Biochemist: The target is a DprA winged helix domain-containing protein from Eubacteriales.

Its sequence is: MDEELFRHLVFLEKDSGIDMEEFIKLGYFIRCNDTVYRTEKLEEELKEFIEVKKESLFAAIKELGSAKDINKVMELAGIQQFITFSILADELVREGRIVKDKENICLLK

The starting minibinder is: GIEDLDLENFTEEQKELAKELMEGEPKGPEEIKKLSEKEQDKVFKVIKMIAQALAKDDDKELKKKVKIWLKAFEELGQIKFNNNNFLN

Folding the sequences together gives this model.
Amino acid sequence: MDEELFRHLVFLEKDSGIDMEEFIKLGYFIRCNDTVYRTEKLEEELKEFIEVKKESLFAAIKELGSAKDINKVMELAGIQQFITFSILADELVREGRIVKDKENICLLK
Amino acid sequence: GIEDLDLENFTEEQKELAKELMEGEPKGPEEIKKLSEKEQDKVFKVIKMIAQALAKDDDKELKKKVKIWLKAFEELGQIKFNNNNFLN
């Protein structure tokens, strides 16, 4: 799963059925009785992407000392989209591995 | 204004976008949804960077605009994530 696909699957930026039909063909959703459900494949691939990239982000923050320079942190972590950074950083905060200071800069705990 | 903030960590493109966003009216989630995925990401990133730059500042008008932008992105994420026609 690449970062662009991750964004589409998490945010569904268009509510159109066009994107949903492609995701059904890829095996990420199934349609049953006019209701669309997430597949186990989707859940597993989203979880794997988050776990791998979250560790890359944490390592980048650890190497740089903070996320003050978001552009440098993202470059070092191999994260191309800020929405990906935002999701992963929030997960690290929830886990208590980083904190946000008064300026909302992500710091090592 | 926006030019009074410490934008040291902004690229030149990010500085120009920051000026555009703070001089104009904040967009709502329906308007943001019409932007390309790439533009949405750029705007979201710059708004968050402006919020960081404003943390020590007393510019109430800029803080108000940033709050409206951030709320719109939060609602957009909830709308996309909780679309019952596609997720239930």

Every structure and outcome we discuss is computed, with no experimental confirmation. The first round changes the binder's loop residue F81, which grazes the target's F11. What does F81L do?

Structural biologist: It is expected to hurt, so the start remains our working design. The model cannot place the variant with confidence, which so faint a contact doesn't explain.

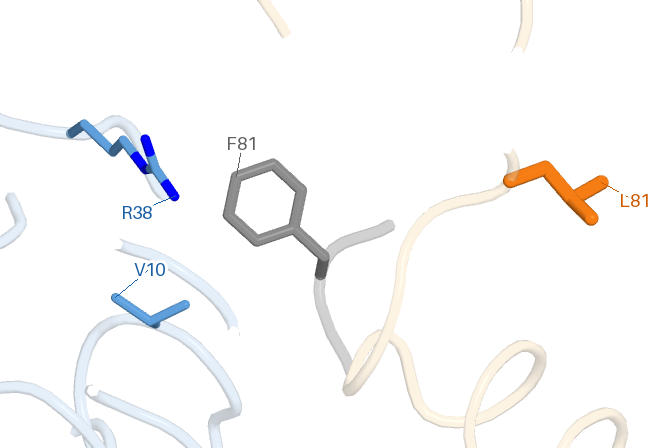
F81L overlaid on the earlier pose near target V10 and R38, with the old side chain gray, the new one orange and target residues blue. Only one of the repeated predictions is pictured each time, with dashes for its possible hydrogen bonds; the text goes by what most predictions agree on, which may be fewer bonds.

Biochemist: Next come Q52Y, K80E and F81M together. Binder Q52, in helix 3, rests against target I105, while loop residue K80 lies against target F11 and E13.

Structural biologist: Predicted affinity decreases sharply, and no reliable pose emerges. A glutamate at 80 might repel target E13, but the three effects can't be separated.

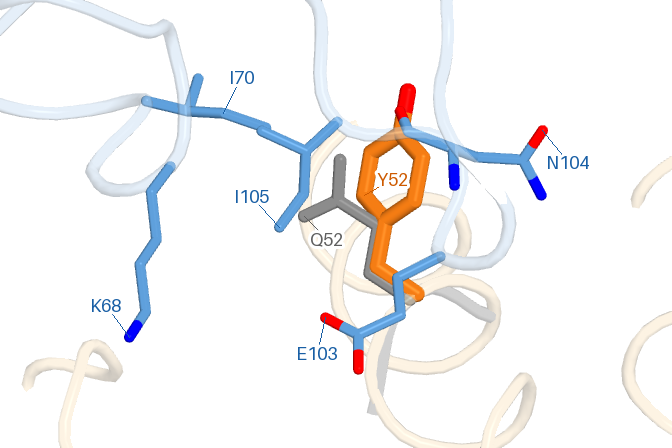
Q52Y overlaid on the earlier pose, near target I70, E103, N104 and I105.

Biochemist: What about F44M? The binder's F44, in helix 3, sits against target F82.

Structural biologist: That variant is much less likely to bind, by the model, and has no dependable placement. A flexible methionine probably can't reproduce the packing between two flat rings.

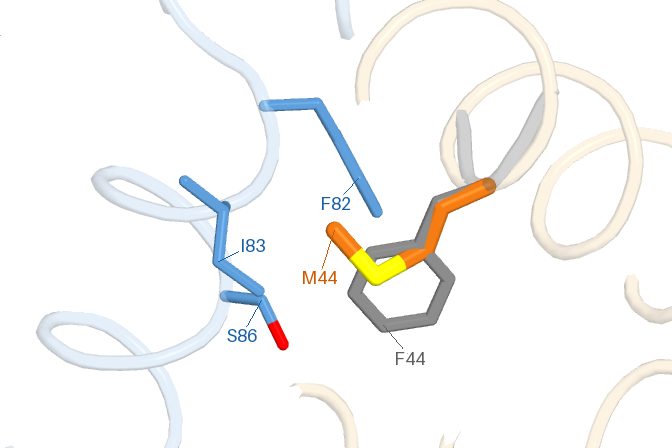
F44M overlaid on the earlier pose, beside target F82, I83 and S86.

Biochemist: In the same helix, E37 forms a salt bridge with target R7 and a hydrogen bond to H8, though it lies near the acidic E13. How does E37K fare?

Structural biologist: It is predicted to be strongly deleterious, leaving the pose uncertain. Reversing the charge presumably turns attraction to R7 into repulsion.

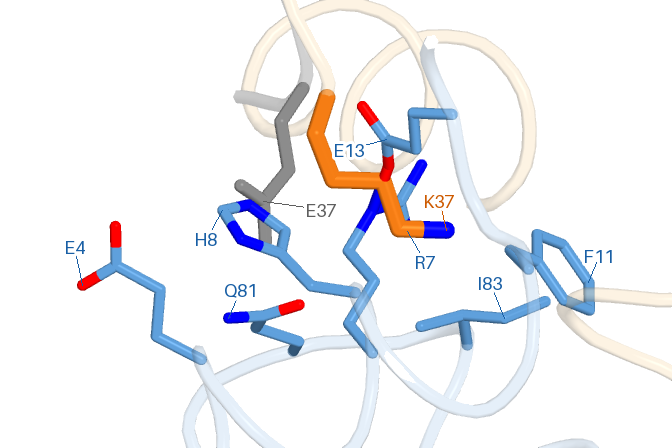
E37K overlaid on the earlier pose, among target residues including R7, H8 and E13.

Biochemist: And Q78F, at a binder loop position with no steady target contact?

Structural biologist: It is inferior by the score, so we stay with the start. There is no trustworthy pose to show why.

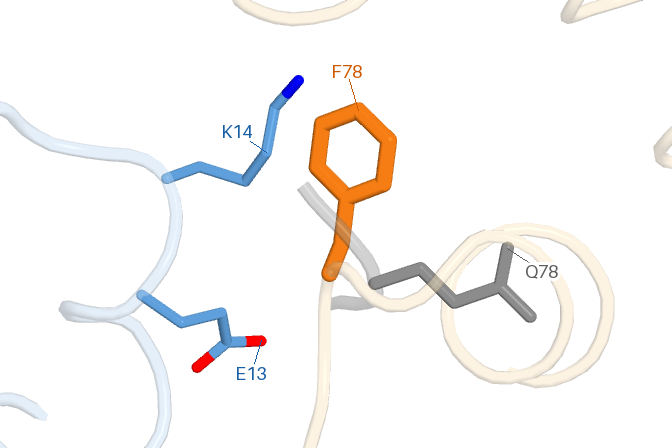
Q78F with target E13 and K14.

Biochemist: Back in helix 3, the binder's K48 leans on target F82. What happens with K48Y?

Structural biologist: Predicted affinity increases greatly, and this becomes the working design. The tyrosine packs against target I70 and F82 and hydrogen-bonds to K100 and N104. The binder shifts, bringing its N9 against target D69 and its Q78 against target I83, while its E37 and K80 leave target E13. I infer that a large, uncharged side chain suits the greasy I70 and F82 patch better than lysine.

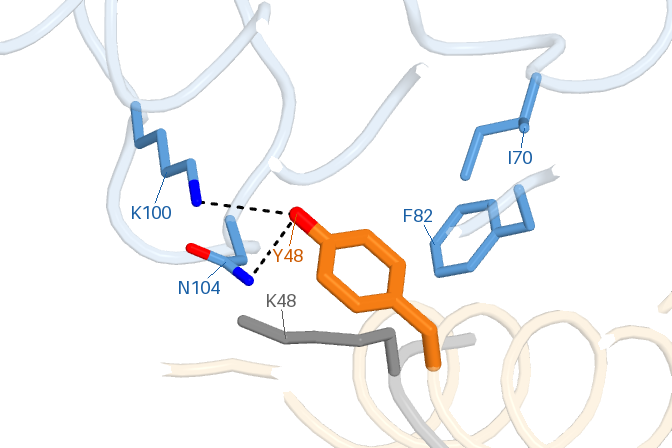
K48Y with target I70, F82, K100 and N104.

Biochemist: Now take N9E, Y48I and F86Y. In the binder's loops, N9 touches target D69 and bonds through its backbone to N71, and F86 nestles among target F6, V10, I50 and I87.

Structural biologist: The combination is predicted to be neutral and isn't kept. Binder E9 preserves both contacts, I48 holds only target F82, and Y86 moves to target N104. Hydrophobic packing may suffice at 48, although the other changes could be compensating.

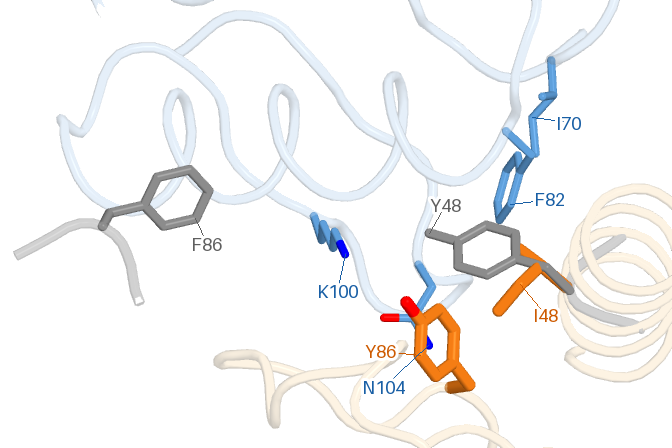
F86Y and Y48I near target I70, F82, K100 and N104, with the old binder overlaid on the new pose.

Biochemist: Binder D41, in helix 3, touches target Q81 and F82 and hydrogen-bonds to the backbone of F82 and I83. What does D41L give?

Structural biologist: It is expected to hurt badly. Leucine touches only I83, and the pose shifts, breaking the bond from binder E37 to target H8. A nonpolar side chain cannot accept those backbone hydrogen bonds, and losing the charge may also matter.

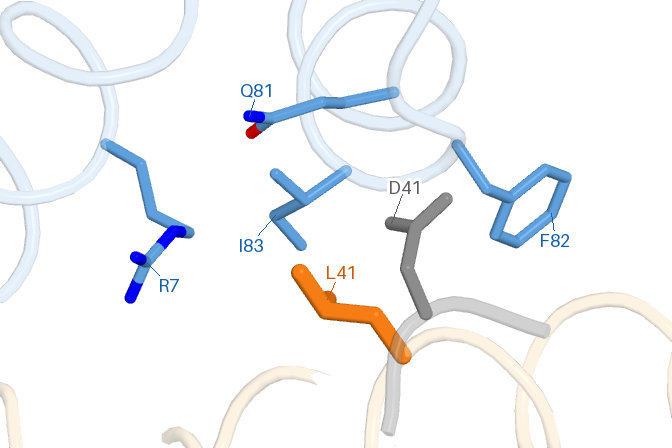
D41L with target R7, Q81, F82 and I83.

Biochemist: How about M49R, L76Y and F86M? Binder M49 in helix 3 brushes target I70 and N71, L76 in helix 4 brushes target F11 and K14, and F86 occupies its hydrophobic patch.

Structural biologist: This is far inferior by the score, with no convincing pose. Losing the ring at 86 or adding charge near target I70 could contribute, but neither is isolated.

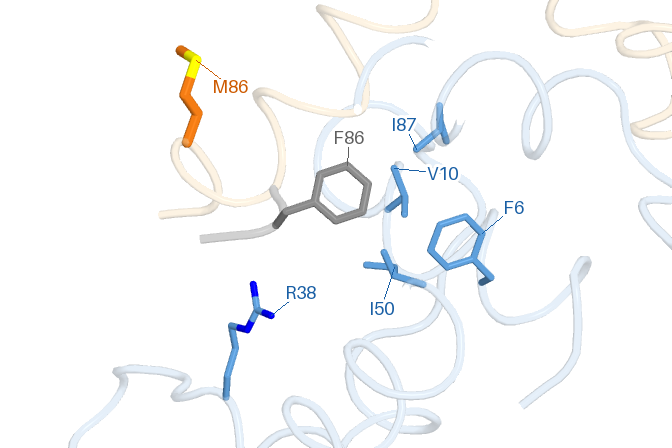
F86M overlaid on the earlier pose, near target F6, V10, R38, I50 and I87.

Biochemist: And N82D, where the binder's loop makes no lasting contact?

Structural biologist: Predicted affinity is about unchanged, and we keep N82. The aspartate finds no partner either, which probably explains the indifference.

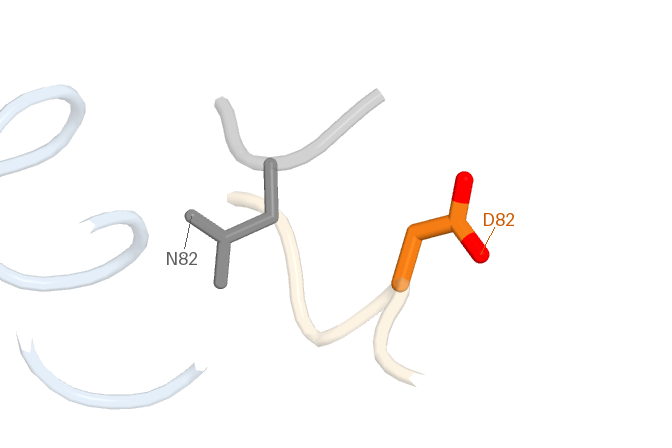
N82D, with the old binder overlaid on the new pose and no target residue close enough to draw.

Biochemist: Then D41N, replacing the aspartate that bonds to the target's backbone with its amide?

Structural biologist: By the model, binding becomes much less likely. Asparagine still bonds to the backbone of target F82 and I83, yet the pose shifts. Binder E37 loses target H8 and Q78 loses I83, despite new contacts with target V10 and F11. With leucine also faring poorly, the negative charge seems important, perhaps because target R7 is nearby.

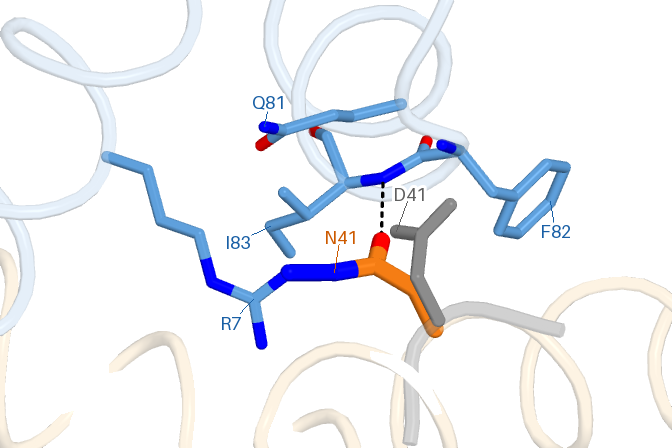
D41N with target R7, Q81, F82 and I83.

Biochemist: The next round combines N9H, Q14S and F86Y. Binder Q14, in helix 1, hydrogen-bonds to target N71, as N9's backbone does, and F86 has its nonpolar contacts.

Structural biologist: Together they are predicted to be very deleterious. Binder H9 adds contacts with target K68 and D69, but S14 loses N71, Y86 retains only target V10, and binder K45 leaves target M74. The losses plausibly outweigh the gains, with no single change to blame.

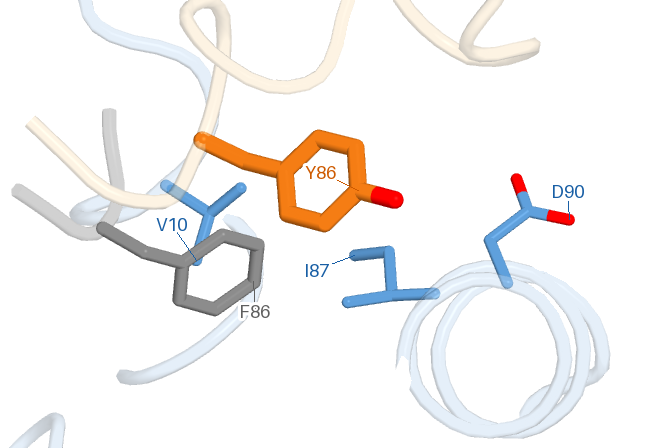
F86Y near target V10, I87 and D90, with the old binder overlaid on the new pose.

Biochemist: The binder's loop residue T11 only skims target N71. What of T11S?

Structural biologist: It is level by the score and isn't adopted. Serine skims N71 too, while the pose shifts and binder F81 meets target V10. Threonine's methyl group appears dispensable.

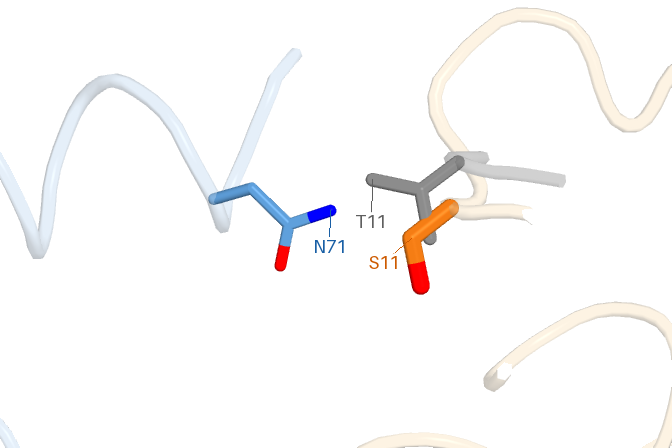
T11S beside target N71.

Biochemist: Consider Y48T, K56N and L76D. Binder Y48 spans target I70 and F82, loop residue K56 just reaches target E103, and L76 lightly touches target F11 and K14.

Structural biologist: Predicted affinity decreases steeply. In a shifted pose, T48 keeps only F82, N56 has no steady partner, D76 grazes K14, and binder Q52 loses its bond to target N104's backbone. Threonine may offer too little hydrophobic surface, though the other changes could share responsibility.

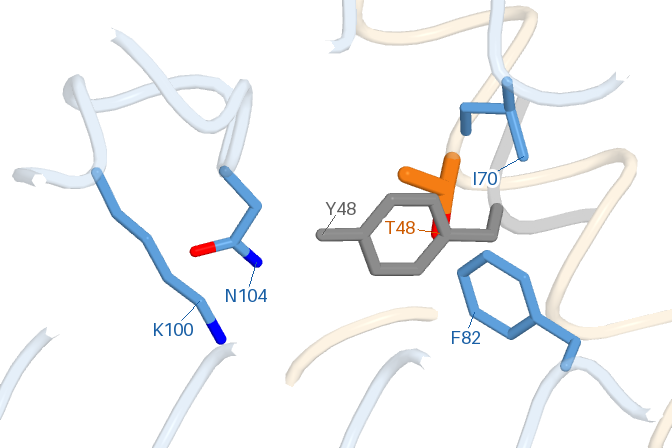
Y48T with target I70, F82, K100 and N104.

Biochemist: What about E37D, Y48F and F81L? Binder E37 engages target R7 and H8, Y48 bonds to target K100 and N104, and F81 has no stable contact in the working design.

Structural biologist: The set is expected to make little difference and isn't carried forward. D37 keeps the R7 salt bridge, losing H8 but also a close approach to the target's acidic E4. L81 stays free, and F48 packs against target I70, F82 and N104. That suggests hydrophobic bulk matters more at 48 than the hydroxyl.

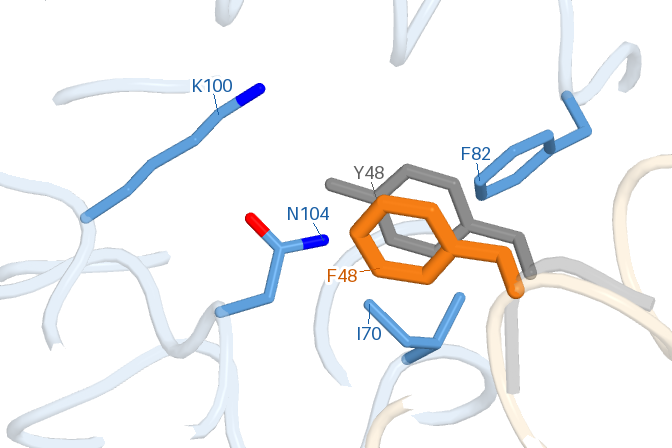
Y48F with target I70, F82, K100 and N104.

Biochemist: And I79H, another binder loop position without a steady partner?

Structural biologist: It is predicted to be neutral, so I79 stays. Histidine doesn't engage the target either, and the few contacts exchanged elsewhere apparently balance.

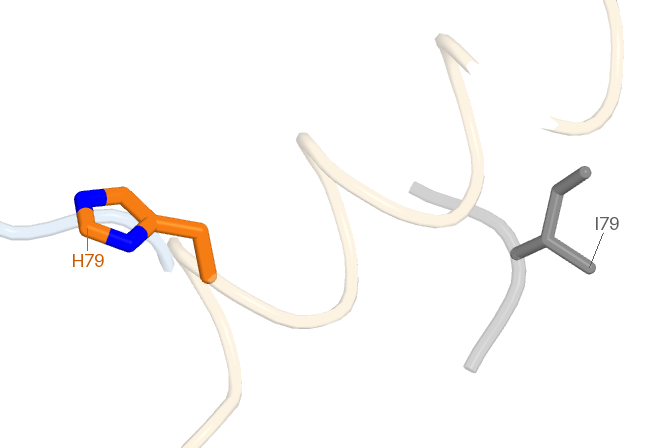
I79H, with the old binder overlaid on the new pose and no target residue near enough to show.

Biochemist: Next are N9W, K45I and F81N. Binder K45, in helix 3, bonds to target N71 and lies along M74 and F82. Binder N9 contacts target D69 and N71, and F81 is unengaged.

Structural biologist: This variant is far less likely to bind, by the model, which cannot settle on a pose. Disturbing two partners of N71 at once is a possible cause.

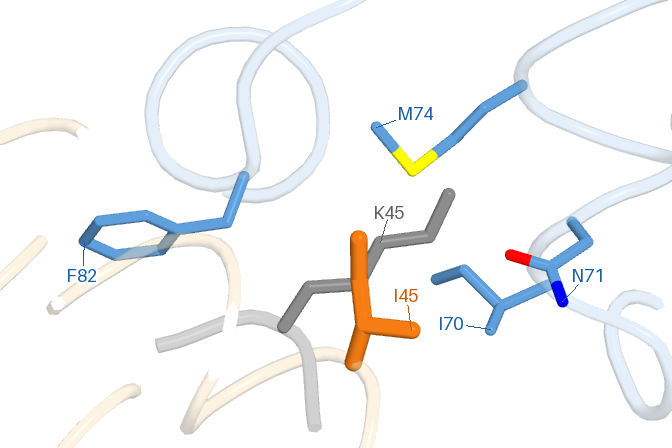
K45I with target I70, N71, M74 and F82.

Biochemist: Returning to the binder threonine that skims target N71, what does T11L do?

Structural biologist: It is expected to hurt severely, and the placement becomes unreliable. That light contact doesn't account for it. Since serine is tolerated, the loop may need something small or polar.

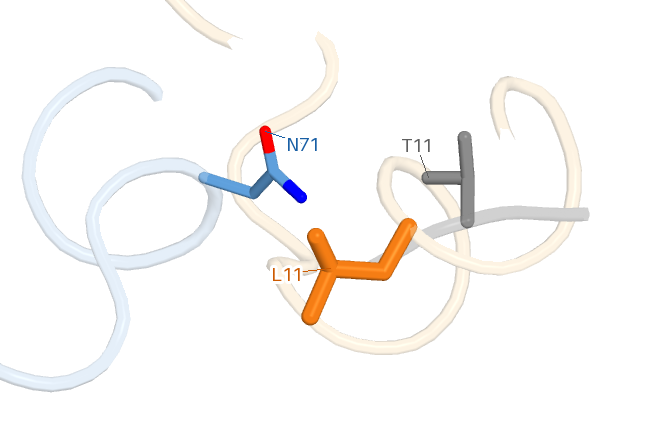
T11L overlaid on the earlier pose, beside target N71.

Biochemist: What about Q78F, K80F and F81L? In the working design, Q78 touches target F11 and I83, while the other two loop residues have no steady contacts.

Structural biologist: The trio is predicted to be beneficial and becomes the working design. F78 packs against target R7, F11 and I83, and F80 against V10, I83 and I87. L81 touches target D90 and bonds to it through the backbone, and binder Q40 gains a hydrogen bond to target R7. The rings probably cover exposed hydrophobic surface, but credit belongs to the set. Q78F and F81L were each inferior alone in the starting design, so their effects seem to depend on context.

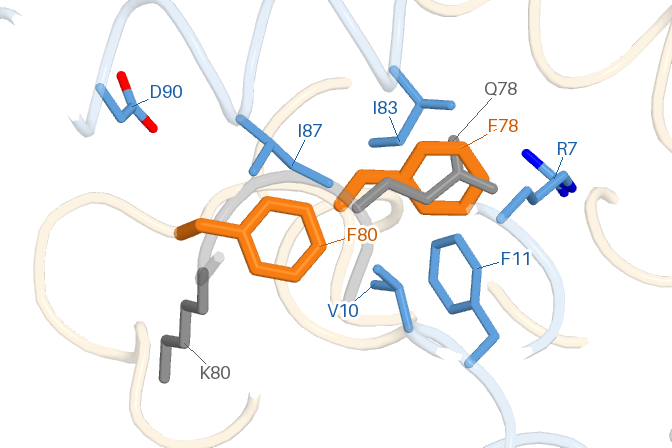
Q78F and K80F with target R7, V10, F11, I83, I87 and D90.

Biochemist: Which design ranks highest overall?

Structural biologist: That one, carrying K48Y, Q78F, K80F and F81L. It is far superior to the start by the score, and its interface is predicted with confidence.

Its sequence is: GIEDLDLENFTEEQKELAKELMEGEPKGPEEIKKLSEKEQDKVFKVIYMIAQALAKDDDKELKKKVKIWLKAFEELGFIFLNNNNFLN

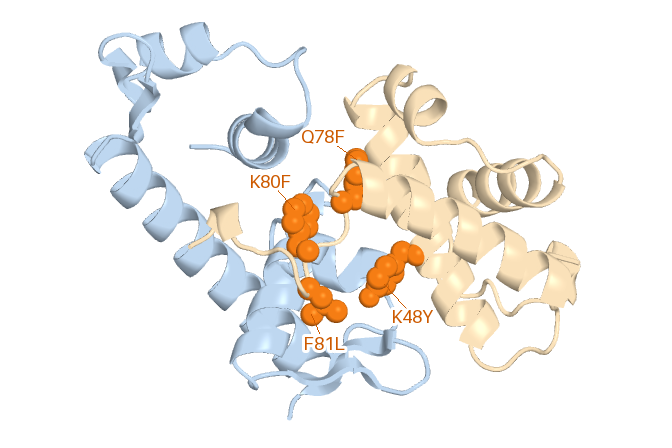
The whole final complex, with the target pale blue, the binder pale orange and side chains that differ from the start as orange spheres.

Biochemist: So what does this target want from a binder?

Structural biologist: The predictions favor a helix that surrounds target F82, using phenylalanine at binder position 44, lysine at 45 and a large hydrophobic residue at 48. Tyrosine has the clearest support there, with phenylalanine and isoleucine tolerated in combinations. They also favor two acidic binder residues: aspartate at 41 for the backbone of target F82 and I83, and a carboxylate at 37 for target R7.

Around that core, the preferred design meets target N71 with binder N9, Q14 and K45. It covers the target's V10, F11, I83 and I87 with phenylalanines at 78 and 80, introduced together with L81, and sets binder F86 against target L9, V10 and L46. Binder positions 79 and 82 appear to contribute little.

The predictions argue against lysine at binder position 37, removing the charge at 41, methionine at 44 and leucine at 11, and they give no support to lysine or a small polar residue at 48.